# A minibinder against Helicobacter pylori uS9

The target was uS9, a protein of the small ribosomal subunit of Helicobacter pylori. The site spanned its N-terminal strand, the adjoining sheet face and a basic stretch toward the C terminus. The 66-residue starting binder laid its second helix across the sheet and paired its own strand with the target's.

Target sequence: MRKIYATGKRKTAIAKVWLTPGKGGLSINEQSLNQWLGGHEAIKMKVMQPLLLTKQEQSVDIKAVVFGGGYSAQAEALRHGISKALNAYDIAFRAILKPKGLLTRDSRVVERKKYGKRKARRSPQFSKR

Starting binder: EPSVEELLALFIRRAREQGYSPDEIAHLVRIFLRRVAKGEEVDVEWIELMLLPPDEGPVYVFEEDQ

Structure prediction before any mutation:
Amino acid sequence: MRKIYATGKRKTAIAKVWLTPGKGGLSINEQSLNQWLGGHEAIKMKVMQPLLLTKQEQSVDIKAVVFGGGYSAQAEALRHGISKALNAYDIAFRAILKPKGLLTRDSRVVERKKYGKRKARRSPQFSKR
Amino acid sequence: EPSVEELLALFIRRAREQGYSPDEIAHLVRIFLRRVAKGEEVDVEWIELMLLPPDEGPVYVFEEDQ
């Protein structure tokens, strides 16, 4: 299974985006999209735009963390990060995303075999559940 | 077997090493604590992934075996 990490930035807003194959889950700051939006429906479309353009809104799971700036800047940062993640997920999406200006930054891709697992002597397996 | 307090200390230290500002670290700590309060796992792997550089940089692709 591929997991893709990308960042997006807009003004002082930073979005950290994790994308995996899935069924359309979307979590922002440990909240659903509707919970995060707080009634700002126009902002919803900014966040959803790259997913809708590529028709992946039901095919990937996204977990995001966003902070800094206001909701509008945060939504734009999320949009940028999601677009970069989709471009890395399937290069065919580049032709859809680039003309819309959603891939205006460095899109260099770094491939890693697994997470940066830290272990001094044995696996640090914690269960808080 | 680190405690939550030890993991939080590591989290903050690593965030500083990655160049996050104090204000950014405050946001990240709230996310850490929210995750702990929800009973979700906070381990070294999650910390390393959460604190990848804040700068606009490359997209990272991880291949999870299984």

All structures were predicted, and the verdicts on binding were computed from them rather than measured. Each mutant was made from the best design so far, and every change was in the binder.

## The pairing strand and nearby helices

The first mutant was E56D+V61I. Loop residue E56 had formed a salt bridge with target R105, while strand residue V61 had rested on target I4 and paired with the R112 backbone. Predicted binding went up slightly, and both changes were kept. D56 only grazed target T7, but I61 touched target R2, A88 and V110 and made backbone hydrogen bonds with E111 and K113. Isoleucine suits a strand and adds nonpolar surface, which may have helped, although neither change was tested alone.

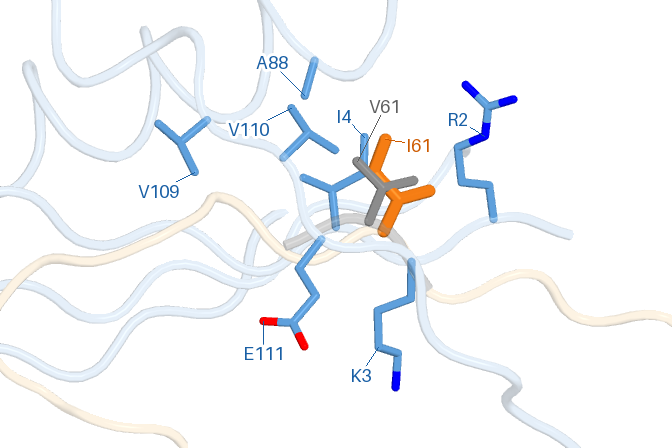
V61I, with the old side chain in gray, the new one in orange and target residues including R2, I4, A88 and V110 in blue. Here and below, any dashes link polar atoms that lie close in one sampled model; the description keeps to bonds found in a majority of the models.

In L49S+M50Y+E63S, L49 had touched target W18 and Y115, M50 had touched target K16, W18 and V65, and E63 had bonded to target R2 and K113. The model estimated that the set greatly diminished binding, and it was dropped. No reliable placement emerged. Lost nonpolar packing, crowding by tyrosine and removal of the R2 salt bridge were all plausible causes.

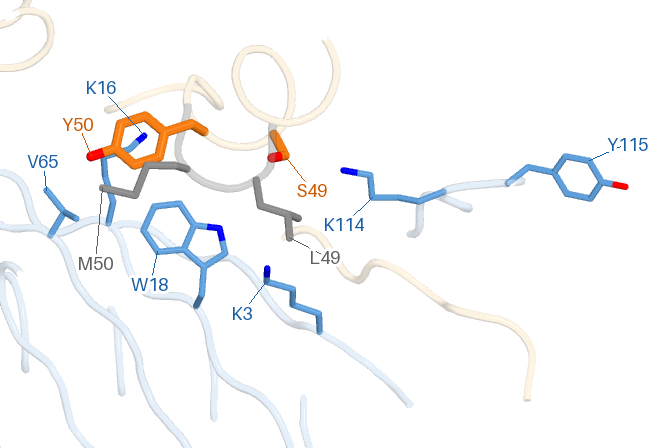
M50Y and L49S, shown with target K16, W18, V65 and Y115.

I61E+F62D put two acids in the strand. I61 had packed against target R2, A88 and V110, and F62 against target K3, K113 and Y115. Predicted binding was essentially unaffected, and the pair was not kept. The binder sat differently, however, with E61 forming salt bridges to target R94 and K98, and D62 to target R105. Another basic patch apparently compensated for the original strand contacts.

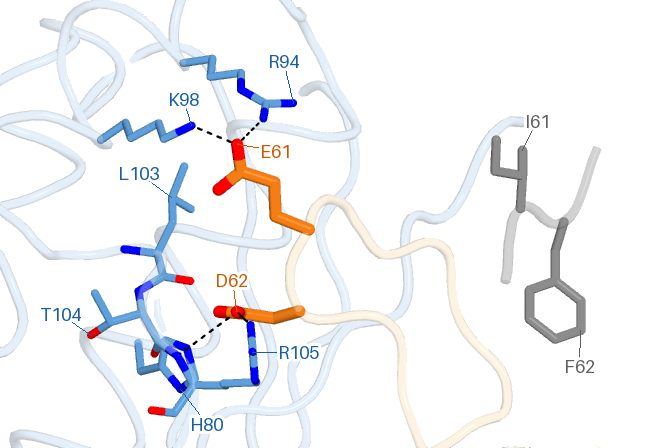
I61E+F62D, with the old binder laid onto the new pose beside target R94, K98, T104 and R105.

R35M+F62E removed a helix salt bridge to target E30 and the ring lying against target K3, K113 and Y115. Modelled binding was far worse than that of the best design so far, and the mutant was discarded. The binder could not be placed with confidence, perhaps because two separate parts of the interface had been disturbed together.

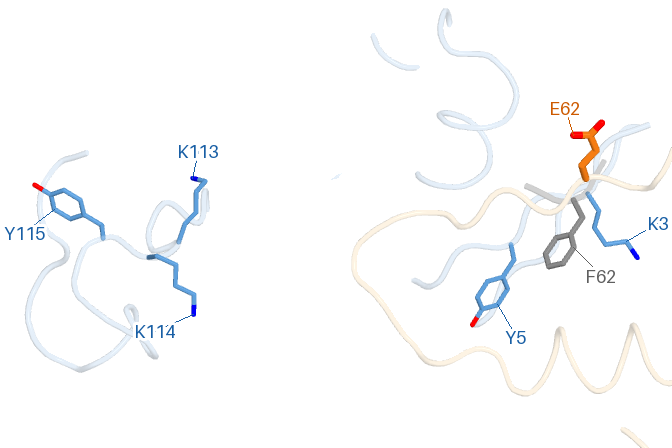
F62E, shown with target K3, Y5, K113 and Y115.

Next came H27W+R35Y+P58L. H27 had touched target V66 and F67, R35 had paired with target E30, and P58 had lain along target V109 to E111. Predicted binding stayed about level, so none was retained. W27 still met target F67, L58 touched target V109, and Y35 hydrogen-bonded to target E30 and K63. Tyrosine may have covered part of arginine's polar role.

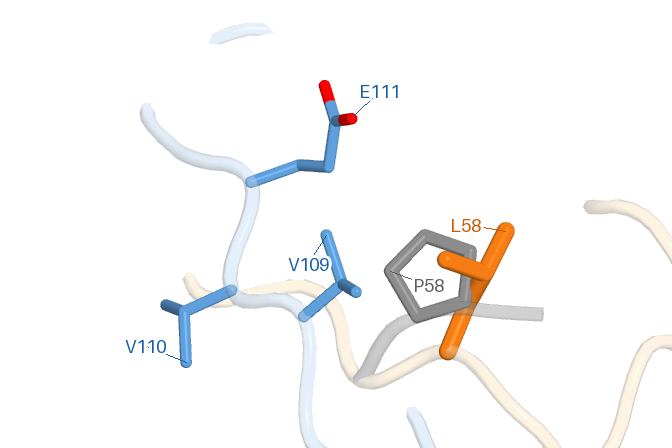
P58L beside target V109, V110 and E111.

D56E+I61V+F62I reversed the earlier retained changes and removed a ring. D56 had grazed target T7, I61 had paired with target E111 and K113, and F62 with target K3. The model estimated little change in binding, and the set was left behind. The binder shifted, with V61 pairing with target V110 and I62 keeping the K3 backbone bond while touching target K114. Backbone pairing seemed able to accommodate other nonpolar side chains.

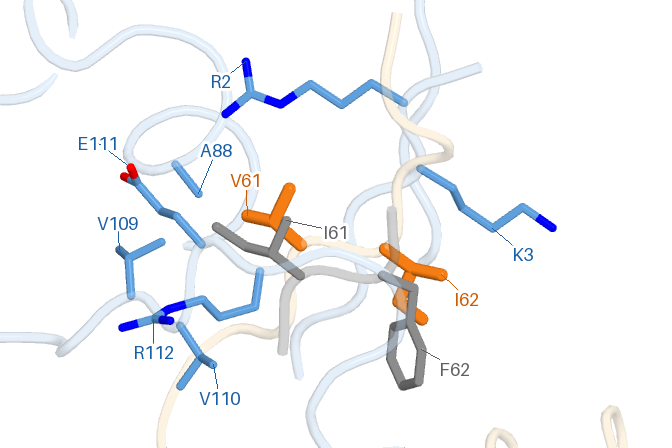
I61V and F62I among target R2, K3, V110 and E111.

## The loops and the sheet face

E41Y altered a loop residue that had no consistent contact with the target. Computed binding was essentially unaffected, and E41 stayed. The tyrosine found no lasting partner either, which probably explained the result despite some contacts shifting elsewhere.

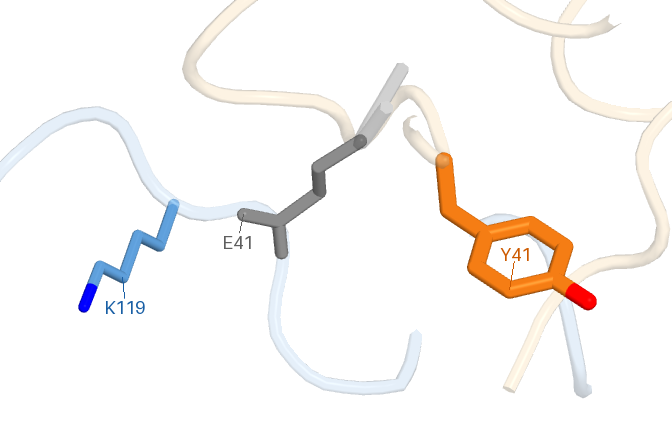
E41Y, shown with target K119.

P54L replaced a loop proline that had only brushed target Y5, T7 and I14. Predicted binding was better than that of the best design so far, and the change was carried forward. L54 packed against target I14, K16 and F67, while binder L28 gained contact with target F67 and binder E48 with target Y115. Leucine probably reached nonpolar surface that proline could not, though freeing the backbone from proline's ring may also have mattered.

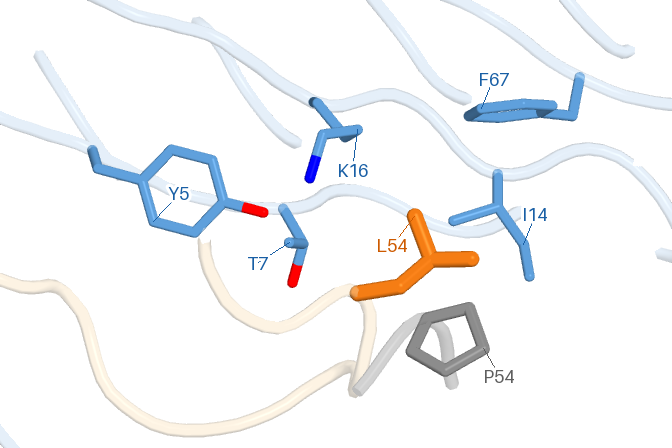
P54L beside target Y5, T7, I14, K16 and F67.

In H27F+L54E+F62I, H27 had bonded to the target V66 backbone, L54 had covered target I14, K16 and F67, and F62 had touched target K3, K114 and Y115. Expected binding stayed put, and the mutant was not adopted. E54 kept leucine's packing partners and added a salt bridge to target K16, while F27 touched target N29, V65 and F67. These gains may have offset losses, including binder Y20's hydrogen bond to target K16.

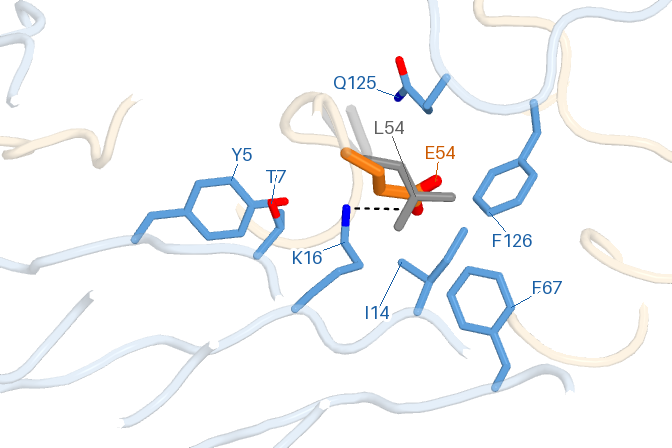
L54E among target I14, K16, F67, Q125 and F126.

## The second helix and the strand's side chains

L28Y+R34H+E48N changed three helical residues. L28 had leaned on target F67, R34 had hydrogen-bonded to target N29 and Q31, and E48 to target Y115. The model estimated sharply diminished binding, and the set was rejected. It gave no dependable bound arrangement. Histidine may have lacked arginine's reach, or tyrosine may have crowded the helix face, but the effects could not be separated.

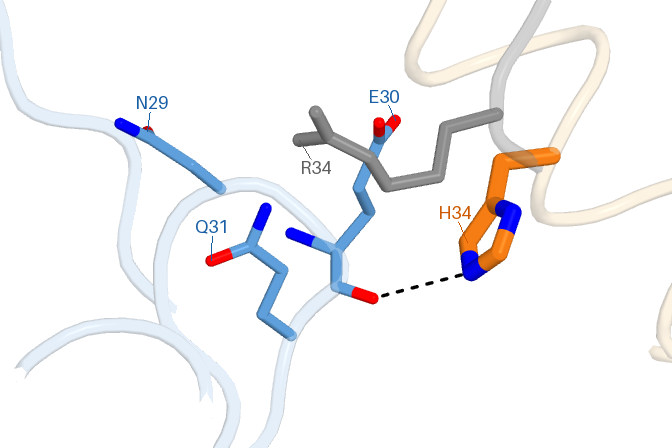
R34H, shown with target N29, E30 and Q31.

F62W enlarged the ring that had rested on target K3, K114 and Y115. Predicted binding suffered slightly, so phenylalanine remained. W62 preserved the backbone bond to target K3 and packed against K3, Y5 and K113. Binder E24, R34 and R35 lost packing contacts, suggesting that fitting the larger ring came at some cost to the second helix.

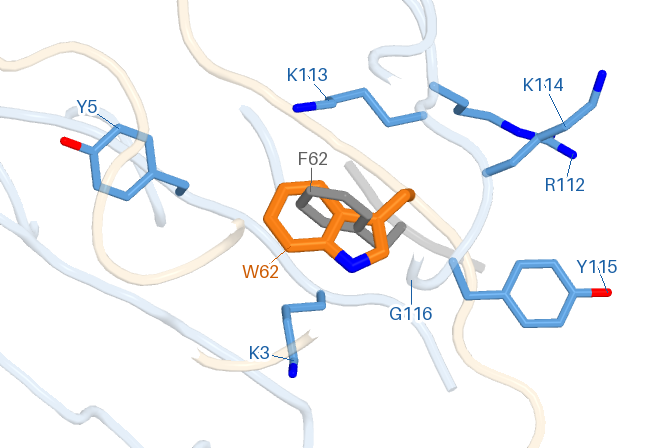
F62W among target K3, Y5, K113, K114 and Y115.

H27S shortened a residue that had bonded to the target V66 backbone and lain against F67. Modelled binding was on par with that of the best design so far, and H27 stayed. Serine still touched target F67 without the hydrogen bond, so that bond appeared dispensable.

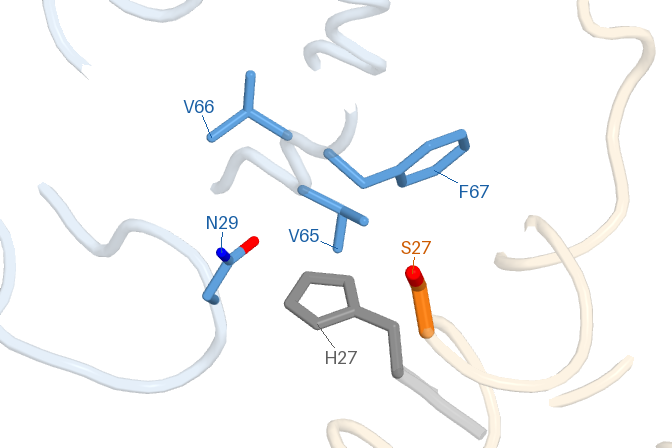
H27S beside target N29, V65, V66 and F67.

In R35M+L52R+I61V, R35 had formed a salt bridge with target E30, L52 had packed against target Y5 and bonded through its backbone to Y5 and K16, and I61 had touched target R2. Predicted binding went down steeply, and the mutant was dropped. No convincing complex formed in the model. Valine had been tolerated at position 61, so suspicion fell on the lost salt bridge and the new positive charge near target K16.

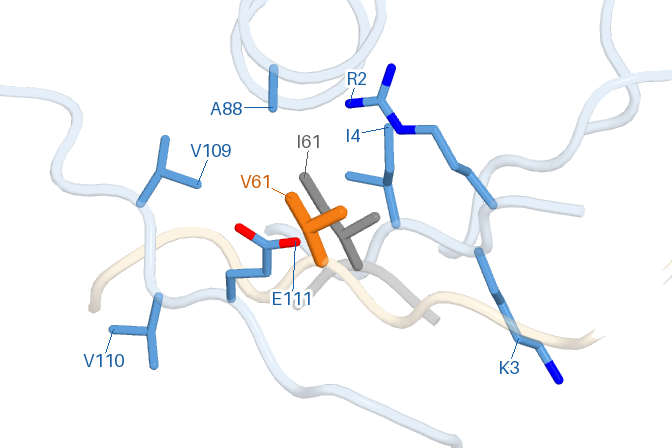
I61V, shown with target R2, I4, A88 and V110.

## The strand's ends and the polar rim

In P58K+E64S+D65N, P58 had skimmed target Y5, E64 had paired with the target M1 backbone, and D65 had lacked a regular partner. The model estimated a slight boost in binding, and all three were carried forward. K58 remained peripheral, S64 added a hydrogen bond to the target M1 backbone, and N65 touched target G116. A better-seated strand end may have accounted for the gain.

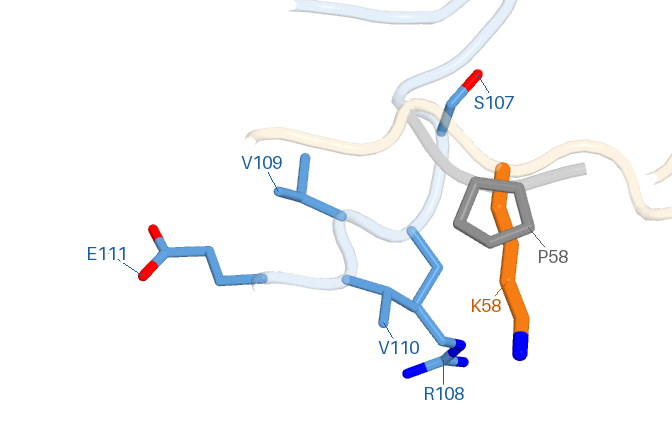
P58K, shown with target S107 through E111.

R35Q+E48D+V59W followed. R35 had sat near the like-charged target K63, E48 had no persistent contact in this design, and V59 had nestled against target A6 and K84. Computed binding suffered badly, and the set was discarded. The binder's position was left uncertain. Tryptophan may have been too large for valine's space, although the other changes could also have contributed.

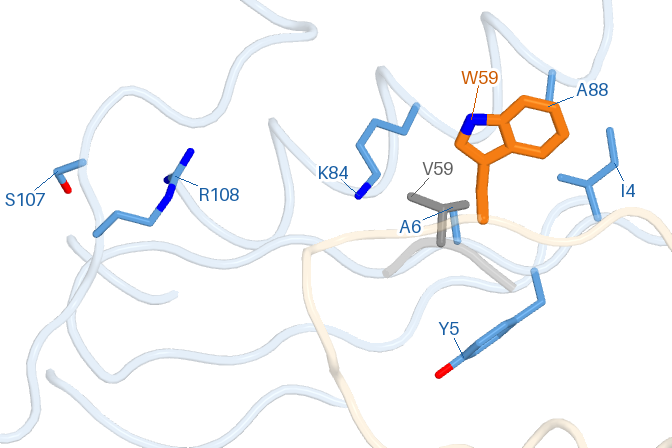
V59W, shown with target Y5, A6, K84 and A88.

K38S removed a second-helix lysine that had formed a salt bridge with target E30. Predicted binding roughly matched that of the best design so far, and K38 stayed. Serine made no stable contact. The bridge probably contributed little, as is common for charge pairs exposed to water.

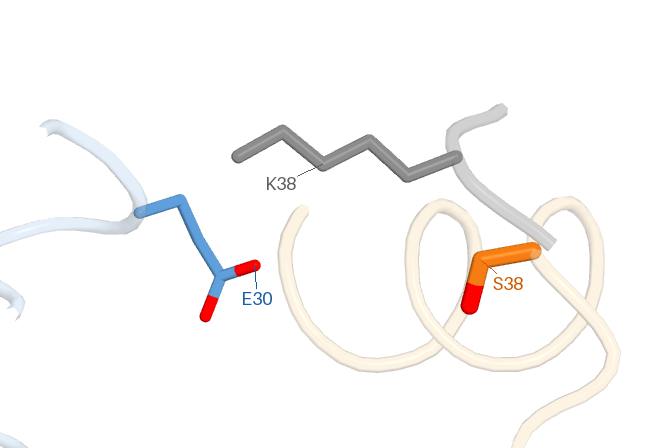
K38S, shown with target E30.

In L54W+F62E+S64F, L54 had contacted target T7 and K16, F62 had paired with and packed against target K3, and S64 had bonded to target M1. Expected binding went down, and the mutant was rejected. W54 touched target I14, E62 kept its backbone pairing and reached target K114 and Y115, and F64 lay against target M1 and K3. Losing the ring at 62 or adding bulk at 54 may have outweighed these contacts.

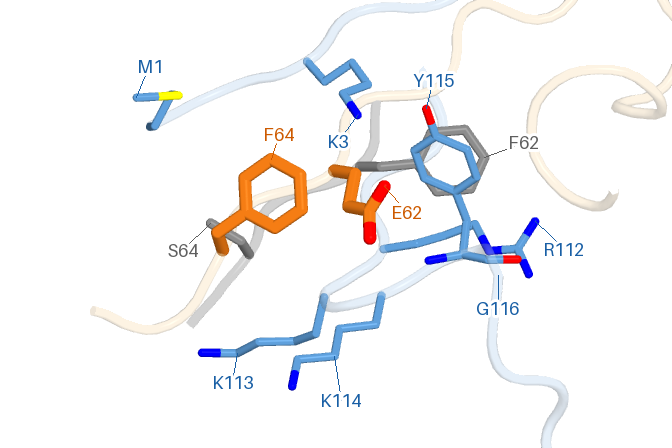
F62E and S64F among target M1, K3, K114 and Y115.

In E48Q+L54S+S64W, E48 had lacked a steady partner, L54 had contacted target T7 and K16, and S64 had bonded to the target M1 backbone. The model estimated a large boost in binding, and the set was kept. W64 retained the backbone pairing and spread across target M1, K3, Y115 and G116, whereas Q48 had no lasting contact and S54 only glancing ones. The broad indole plausibly tied two target segments together, but no mutant isolated its contribution.

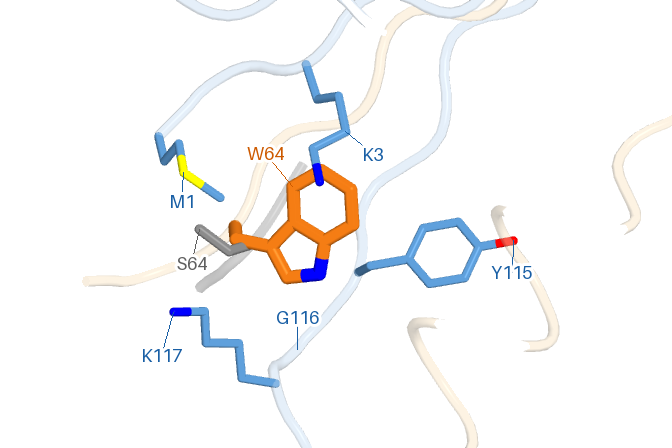
S64W among target M1, K3, Y115 and G116.

## The whole interface

The best design overall carried E48Q+P54S+E56D+P58K+V61I+E64W+D65N. It was predicted to bind far better than the start, with moderate confidence in the modelled interface.

Final binder: EPSVEELLALFIRRAREQGYSPDEIAHLVRIFLRRVAKGEEVDVEWIQLMLLPSDDGKVYIFEWNQ

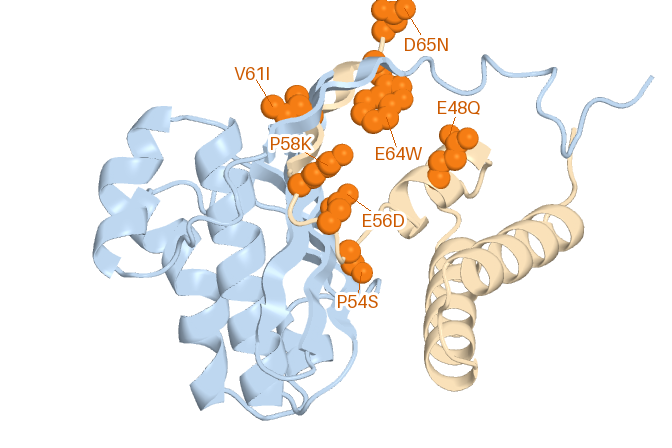
The final complex, with the target in pale blue, the binder in pale orange and side chains that differ from the start as orange spheres.

The predictions favored a binder strand whose backbone paired through Y60, F62 and W64 with target Y5, K3 and M1. They favored compact nonpolar side chains at binder positions 59 and 61, phenylalanine at 62 with isoleucine tolerated, and probably tryptophan at 64. On the sheet face, nonpolar binder L28, I31, M50 and L52 covered target F67, V65, W18 and Y5, while the long, polar binder R34 and R35 reached the target loop around E30. Leucine beat proline at binder position 54, but serine in the best design suggested that bulk was optional there. Binder positions 27, 38 and 41 tolerated substitution.

The features to avoid were less certain, because most appeared in combinations. Predicted binding fell furthest in mutants that put methionine or glutamine at 35, altered 28 and 34 together, disturbed 49, 50 or 52, or enlarged 59. Despite the target's many basic residues, the predictions did not favor an acid at binder position 62, which came with either weaker modelled binding or a different pose.